# Mutating an antibody Fv against ribosomal silencing factor RsfS

The target is ribosomal silencing factor RsfS from Atribacterota.

Target sequence: MNPKEKCLIVLEVADEKKMQDVVVLDLRNVFPVADYWIIGSAATFIQTKAIAEEIKKTLDSYSVQPFHIEGFDAGEWILMDYGDVIVHIFREEERQYYQLEKLWRNALLVYSKELQVNKFNEID

Starting Fv, numbered sequentially along each chain: VH: QVQLQESGPGLVKPSQTLSLTCSFSGFSLSSFFLAVGWIRQPSGKGLEWLAYIDFEDEKDYNPSLKSRLTISKDTSKNQVSLKITSVTAADTAVYFCARRRGYKFDYWGQGTLVTVSS VL: DIQMTQSTSSLSASVGDRVTITCRASQRIDILLAWYQQKPGKAVKLLIYYAKLLASGVPSRFSGSGSGTDYTLTISSLQQEDFATYFCQQSYDDAWTFGQGTKLEIK

Co-folded model of the target and the binder:
């Protein structure tokens, strides 16, 4: 499964589970380890865990397993490392504190529902 | 509740322009990542995609029919229209409109039969 | 264009049967495959997308499988309302294409 397809599945789960403020950053030209970061939030740690569980379950059905999942127990900031795709699931308060998408000012924003950006079809 | 409904002339004479309207409710084409498309099915045959129009007014046409097709939208009326010029008997089909969400058609109309006959 | 082939045009079965409908792509389309149900005079209904994800409101007796070029739709225990025509569809390239359909008839 290529990284674009992983993102498509994660975005579908995010929509179904009502994940908030979902963005996808294209890091291929700025970070040599990962192709994409997917960042979104939820109001509660129960919801962040539920989103992470559904992402894992859905990708497992395609035989795609993460290398690592960090922060699941607390549910305040969950990182799911699929290698070429990294998923960040924040409780809403922690997202405002860390503001990870600002760390990569040079990254290309290729998806944001809030900003009405979808450049995903332009990615090869 | 998402619903789409096609309306058309029923009968069109050869060489005329076929005009179709899709009226929909439960969503808006001002909504992110949505599109409405047209698919047709001749009697006893498969489905053929014709055109899409999305929330940004981006249009895409089946290349084999592109010179005869025009798609447009009226966002305030929740309507999408398709015109097919210079129709022949080969254009006789049931015409469907459908909502595109991502890589799938998640809601369809019931279809409207258009017959091209002298 | 990518050709989608459903080798069986008509299939007879009884209520309670397990039914499998197949679809083959002329090239690799990965997960970008959907299944639709069509009944006469009714709106077409999406059943499966991304090869195996169940659409909202679709009964769990429906399932999709496959990868690469070969895909299947399975109905685990056929119900009276499942007699219909089934189409696969690829969304891998810009020219989305459909299989010719498989009509499921009561035996």

Every structure and binding effect described here is a computational prediction, not a measurement.

## 1. What happens with VH Phe32→Tyr and VL Tyr50→Met?

The modelled interaction gets weaker, so the starting Fv remains the parent sequence. In CDR-H1, Phe32 lies against target Tyr111, Ser112, Lys113, Gln116, Val117 and Asn118, whereas tyrosine keeps only Gln116. In CDR-L2, Met50 preserves the contacts with target Leu8 and Tyr62 and adds Ile9. Among other shifts, VH Arg101 loses its salt bridge to target Glu12. The extra hydroxyl may fit poorly at VH position 32, but neither mutation is tested alone.

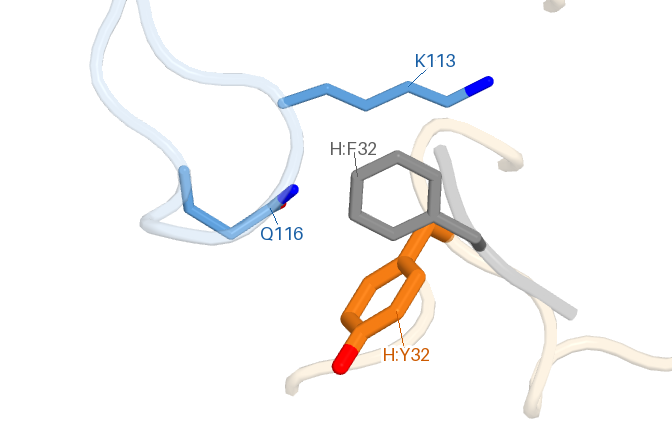
VH Phe32→Tyr near target Lys113 and Gln116, with the old binder laid onto the new pose, the old side chain in gray, the new in orange and target residues in blue. Each close-up shows one of several predicted models, with close polar atoms joined by dashes; the description keeps to bonds found in a majority of the models.

## 2. How does the Fv respond to VH Arg101→Ser with VL Leu53→Phe?

The pair is predicted to destabilize the complex greatly and is dropped. In the parent sequence, Arg101 of CDR-H3 forms salt bridges with target Glu12 and Asp15, while Leu53 of CDR-L2 rests on target Tyr62. The mutant cannot be placed reliably, so lost charge pairing and crowding by the larger ring are only possible causes.

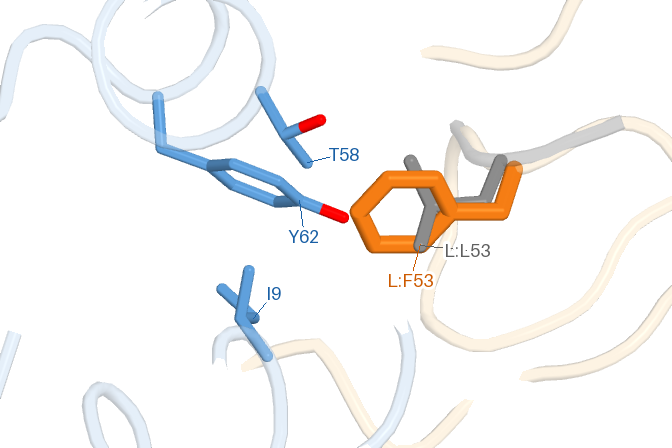
VL Leu53→Phe, laid onto the parent pose, with target Ile9, Thr58 and Tyr62.

## 3. What does VL Asp30→Glu do?

It weakens the modelled interaction, and Asp30 stays. This CDR-L1 aspartate touches target Glu5, bringing like charges together. Glutamate keeps the contact without that close approach of charges, and VL Tyr50 gains contact with target Glu12. These changes do not explain the loss.

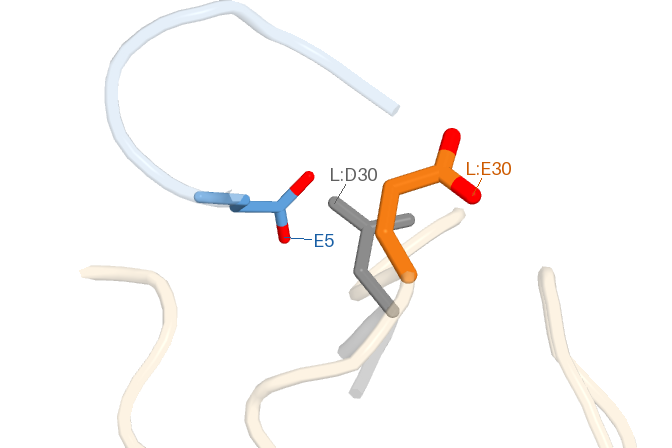
VL Asp30→Glu beside target Glu5.

## 4. What follows from VL Ile31→Met with VL Tyr50→Arg?

The modelled interaction gets much weaker, and neither mutation is kept. Ile31 of CDR-L1 nestles against target Glu5, Ile9 and Tyr62, with a backbone hydrogen bond to Glu5, and VL Tyr50 covers target Leu8. No dependable pose emerges for the mutant. A flexible methionine and a charged arginine could each suit this largely nonpolar helical surface poorly.

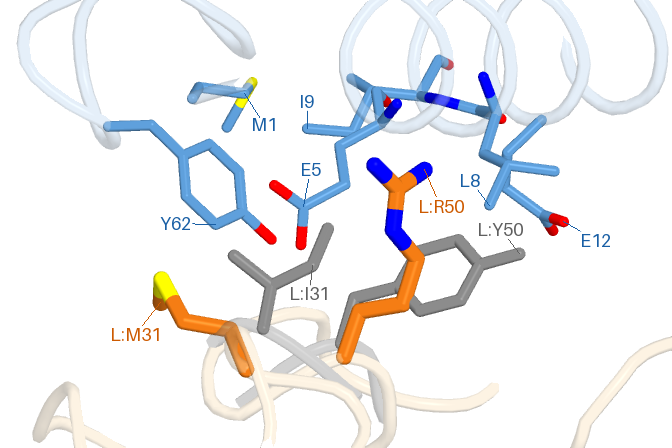
VL Ile31→Met and Tyr50→Arg, laid onto the parent pose, with target Met1, Glu5, Leu8, Ile9, Glu12 and Tyr62.

## 5. What is the effect of VL Ile31→Ser?

This mutation alone is predicted to destabilize the complex severely, so it is discarded. The mutant's placement is uncertain, but small, polar serine probably cannot replace isoleucine's hydrophobic packing against target Ile9 and Tyr62.

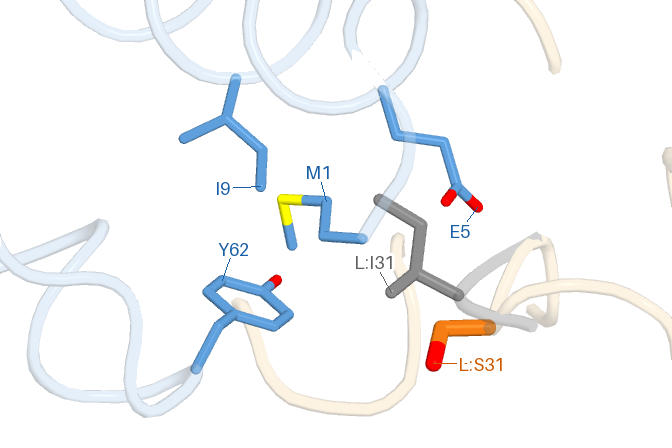
VL Ile31→Ser, laid onto the parent pose, with target Met1, Glu5, Ile9 and Tyr62.

## 6. How does VL Ile31→Met fare alongside VL Leu53→Tyr?

The modelled interaction becomes far weaker, leaving the parent sequence unchanged. Both original side chains touch target Tyr62, and reshaping them together may spoil the fit around its ring. The mutant has no trustworthy pose, and the two effects cannot be separated.

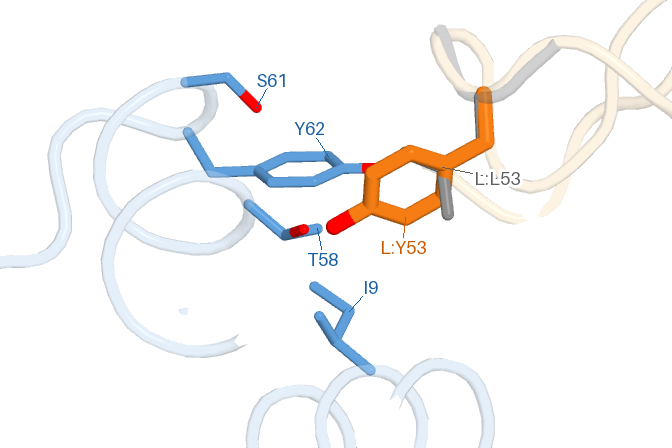
VL Leu53→Tyr, laid onto the parent pose, with target Ile9, Thr58, Ser61 and Tyr62.

## 7. What comes of VH Lys104→Tyr with VL Lys52→Ser?

Predicted stability is about the same, and the parent sequence is retained. At VH position 104 in CDR-H3, a salt bridge to target Glu12 becomes a hydrogen bond. In CDR-L2, Lys52 touches target Ser61 and Tyr62 and bonds to the Ser61 backbone, while serine instead hydrogen-bonds to Tyr62. VL Ile31 gains contact with target Met1, and VL Tyr49 loses its hydrogen bond to target Glu12. The gains and losses plausibly cancel.

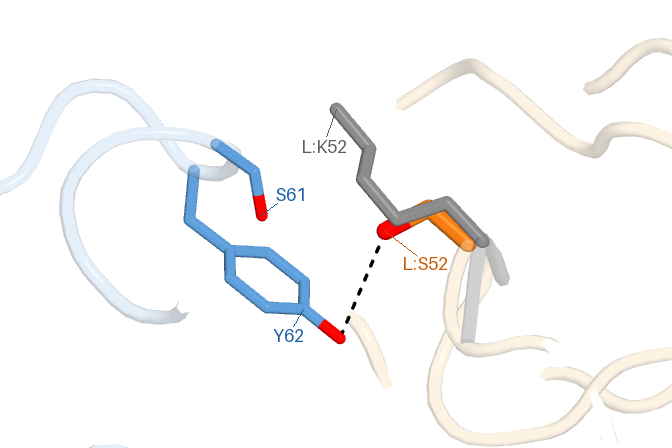
VL Lys52→Ser beside target Ser61 and Tyr62.

## 8. What do VH Phe32→Leu and VH Tyr103→Thr do together?

They are predicted to destabilize the complex sharply and are not carried forward. VH Phe32 spans the target surface from Tyr111 to Asn118, while Tyr103 of CDR-H3 touches target Leu8 and hydrogen-bonds to Asn121. Smaller side chains probably lack the area and reach of these rings, though the mutant yields no reliable structure to confirm this.

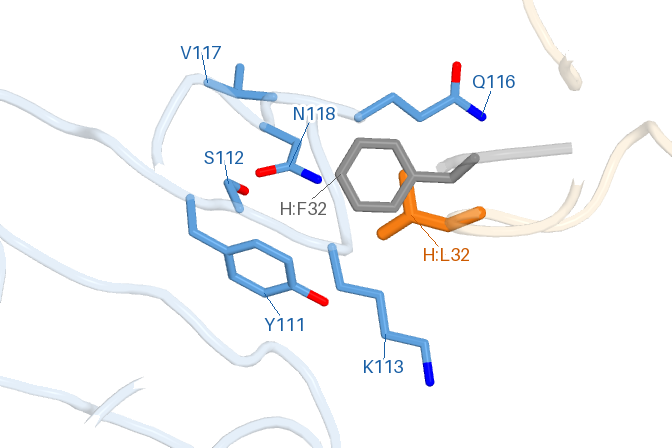
VH Phe32→Leu with target Tyr111, Ser112, Lys113, Gln116, Val117 and Asn118.

## 9. What happens with VL Leu32→Phe?

The modelled interaction gets stronger, and this mutant becomes the parent sequence. Leucine at this CDR-L1 position makes no consistent target contact, but phenylalanine reaches target Glu5 and Leu8. VL Tyr50 also gains contact with target Glu12. The ring's extra coverage of the helix seems to outweigh two losses at target Glu5: packing from VL Asp30 and the backbone hydrogen bond from VL Ile31.

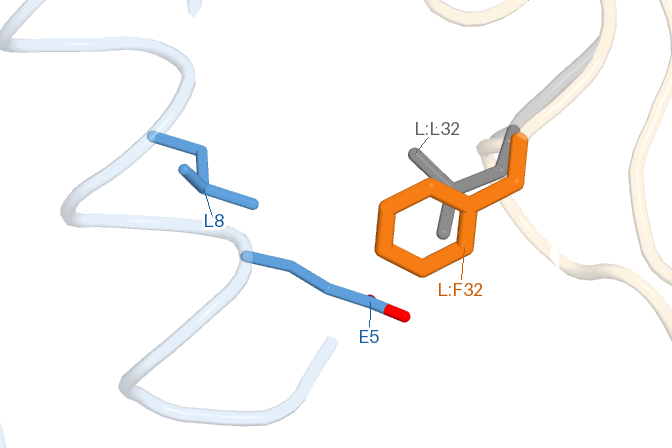
VL Leu32→Phe beside target Glu5 and Leu8.

## 10. How does the Fv respond to VL Ile31→Leu?

A large destabilization is predicted, so Ile31 stays. The parent's contacts with target Glu5, Ile9 and Tyr62 give way to an uncertain pose. Leucine matches isoleucine in size and is similarly hydrophobic, but branches farther from the backbone. Together with the serine and methionine mutants, this suggests that the site needs isoleucine's particular shape.

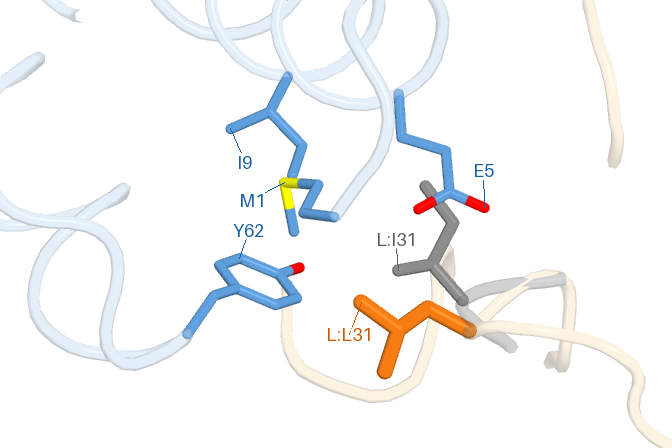
VL Ile31→Leu, laid onto the parent pose, with target Met1, Glu5, Ile9 and Tyr62.

## 11. What does VH Gly102→His do?

The modelled interaction gets weaker, and the mutation is dropped. Glycine in CDR-H3 only grazes target Asn121, and histidine only brushes target Glu12. The ring apparently adds bulk without forming a firm contact in return.

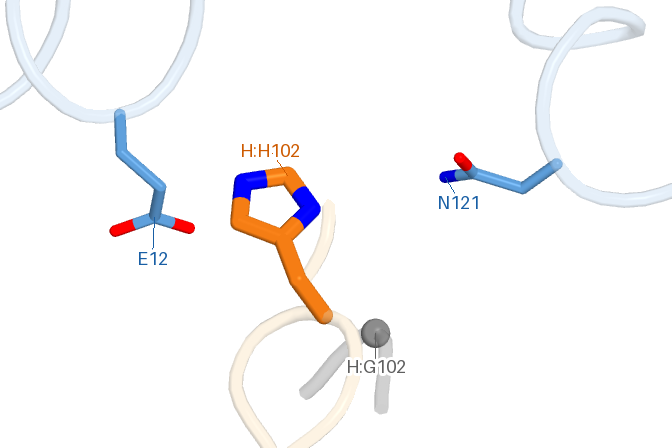
VH Gly102→His with target Glu12 and Asn121.

## 12. What follows from VH Lys104→Arg with VL Lys52→Arg?

The pair is predicted to stabilize the complex, and both mutations enter the parent sequence. VH Arg104 keeps the salt bridge to target Glu12. VL Arg52 still lies against target Tyr62 but lacks lysine's hydrogen bond to the Ser61 backbone. Target Glu12 also gains contact with VL Leu53 and loses its salt bridge to VH Arg101. Arginine's broad, flat charged group can suit both carboxylates and aromatic rings, but the contacts neither clearly explain the gain nor assign it to one mutation.

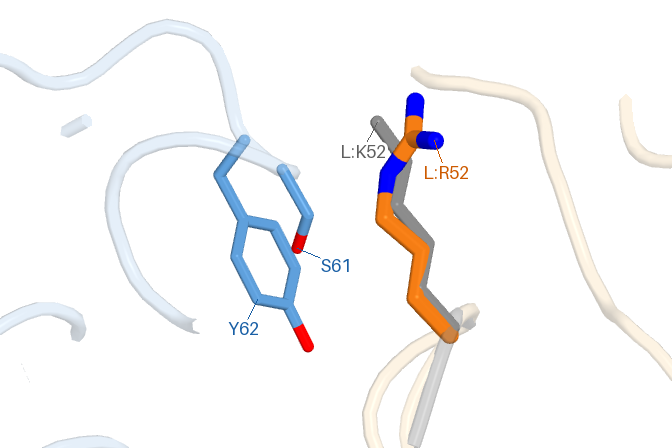
VL Lys52→Arg beside target Ser61 and Tyr62.

## 13. What is the effect of VH Arg101→Asn?

It makes the modelled interaction weaker, so Arg101 is kept. Arginine forms a salt bridge with target Asp15, whereas the shorter, neutral asparagine finds no lasting partner. Length and positive charge probably both matter here, which also fits the earlier mutant with serine at this position.

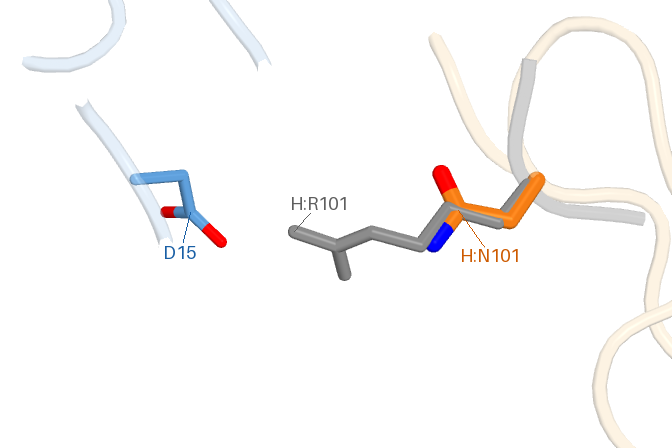
VH Arg101→Asn with target Asp15.

## 14. How does VH Phe55→Trp fare alongside VH Gly102→Arg?

The modelled interaction grows stronger, and both mutations are carried forward. In CDR-H2, Trp55 reaches target Gln116, where phenylalanine has no steady contact. VH Arg102 lies against target Glu12, forms salt bridges with Glu12 and Asp15, and hydrogen-bonds to Tyr111. Unlike histidine, it seems to have the reach and charge for this acidic patch, although Trp55 may share the credit.

Nearby, VL Ile31 regains its backbone bond to target Glu5, and VL Tyr50 replaces VL Tyr49 in hydrogen-bonding to target Glu12. VL Leu53 loses contact with that glutamate, and VH Tyr103 loses a hydrogen bond to the backbone of target Phe120.

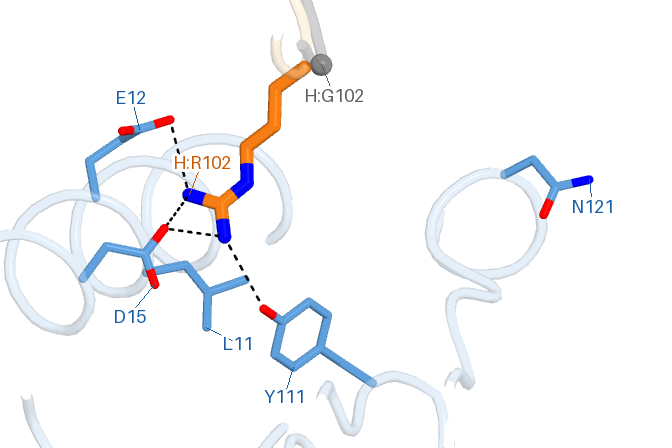
VH Gly102→Arg with target Leu11, Glu12, Asp15, Tyr111 and Asn121.

## 15. What comes of VH Phe33→Glu?

It is predicted to stabilize the complex and joins the parent sequence. This CDR-H1 phenylalanine rests on target Tyr111, Val117 and Asn118, and glutamate exchanges that packing for a hydrogen bond to Asn118. VH Phe32 loses contact with target Ser112, and VL Asp30 replaces VL Phe32 against target Glu5. A polar partner may suit the asparagine's amide better, though the contacts only partly explain the gain.

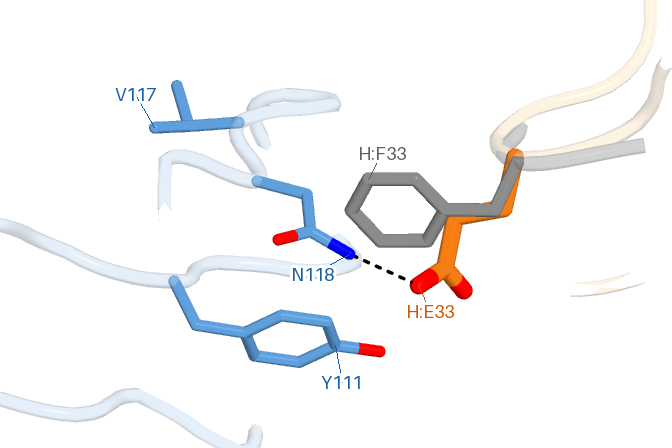
VH Phe33→Glu with target Tyr111, Val117 and Asn118.

## Which design do the predictions favor, and what does RsfS want?

The best design carries VH Phe33→Glu, Phe55→Trp, Gly102→Arg and Lys104→Arg, with VL Leu32→Phe and Lys52→Arg. Its modelled interaction is much stronger than that of the starting Fv, and its interface is predicted with confidence.

Final Fv: VH: QVQLQESGPGLVKPSQTLSLTCSFSGFSLSSFELAVGWIRQPSGKGLEWLAYIDWEDEKDYNPSLKSRLTISKDTSKNQVSLKITSVTAADTAVYFCARRRRYRFDYWGQGTLVTVSS VL: DIQMTQSTSSLSASVGDRVTITCRASQRIDIFLAWYQQKPGKAVKLLIYYARLLASGVPSRFSGSGSGTDYTLTISSLQQEDFATYFCQQSYDDAWTFGQGTKLEIK

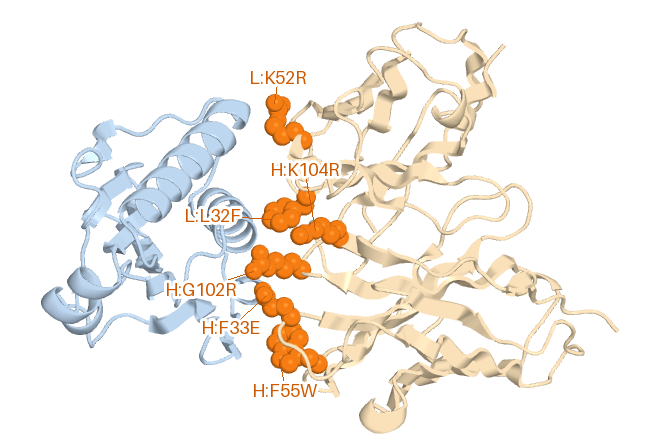
The whole final complex, with the target in pale blue, the binder in pale orange and side chains that differ from the start as orange spheres.

The predictions favor long, positive side chains facing target Glu12 and Asp15, supplied by VH Arg101, Arg102 and Arg104. They also favor aromatic rings around target Leu8, from VH Tyr103, VL Phe32 and VL Tyr50. VL Ile31 fits against target Glu5, Ile9 and Tyr62, while VL Leu53 and Arg52 flank Tyr62, the arginine also bonding to the target Ser61 backbone in the final model.

On the target's strands, the favored arrangement is broad packing from VH Phe32 beside a hydrogen bond from VH Glu33 to target Asn118. The role of VH Trp55 is less certain, since it is not among the final contacts.

The predictions argue most clearly against replacing VL Ile31, even with leucine. They also disfavor a short, neutral residue at VH 101, histidine at VH 102 and glutamate at VL 30. Replacing VH Phe32, VH Tyr103, VL Tyr50 or VL Leu53 looks risky too, although that evidence comes only from paired mutations.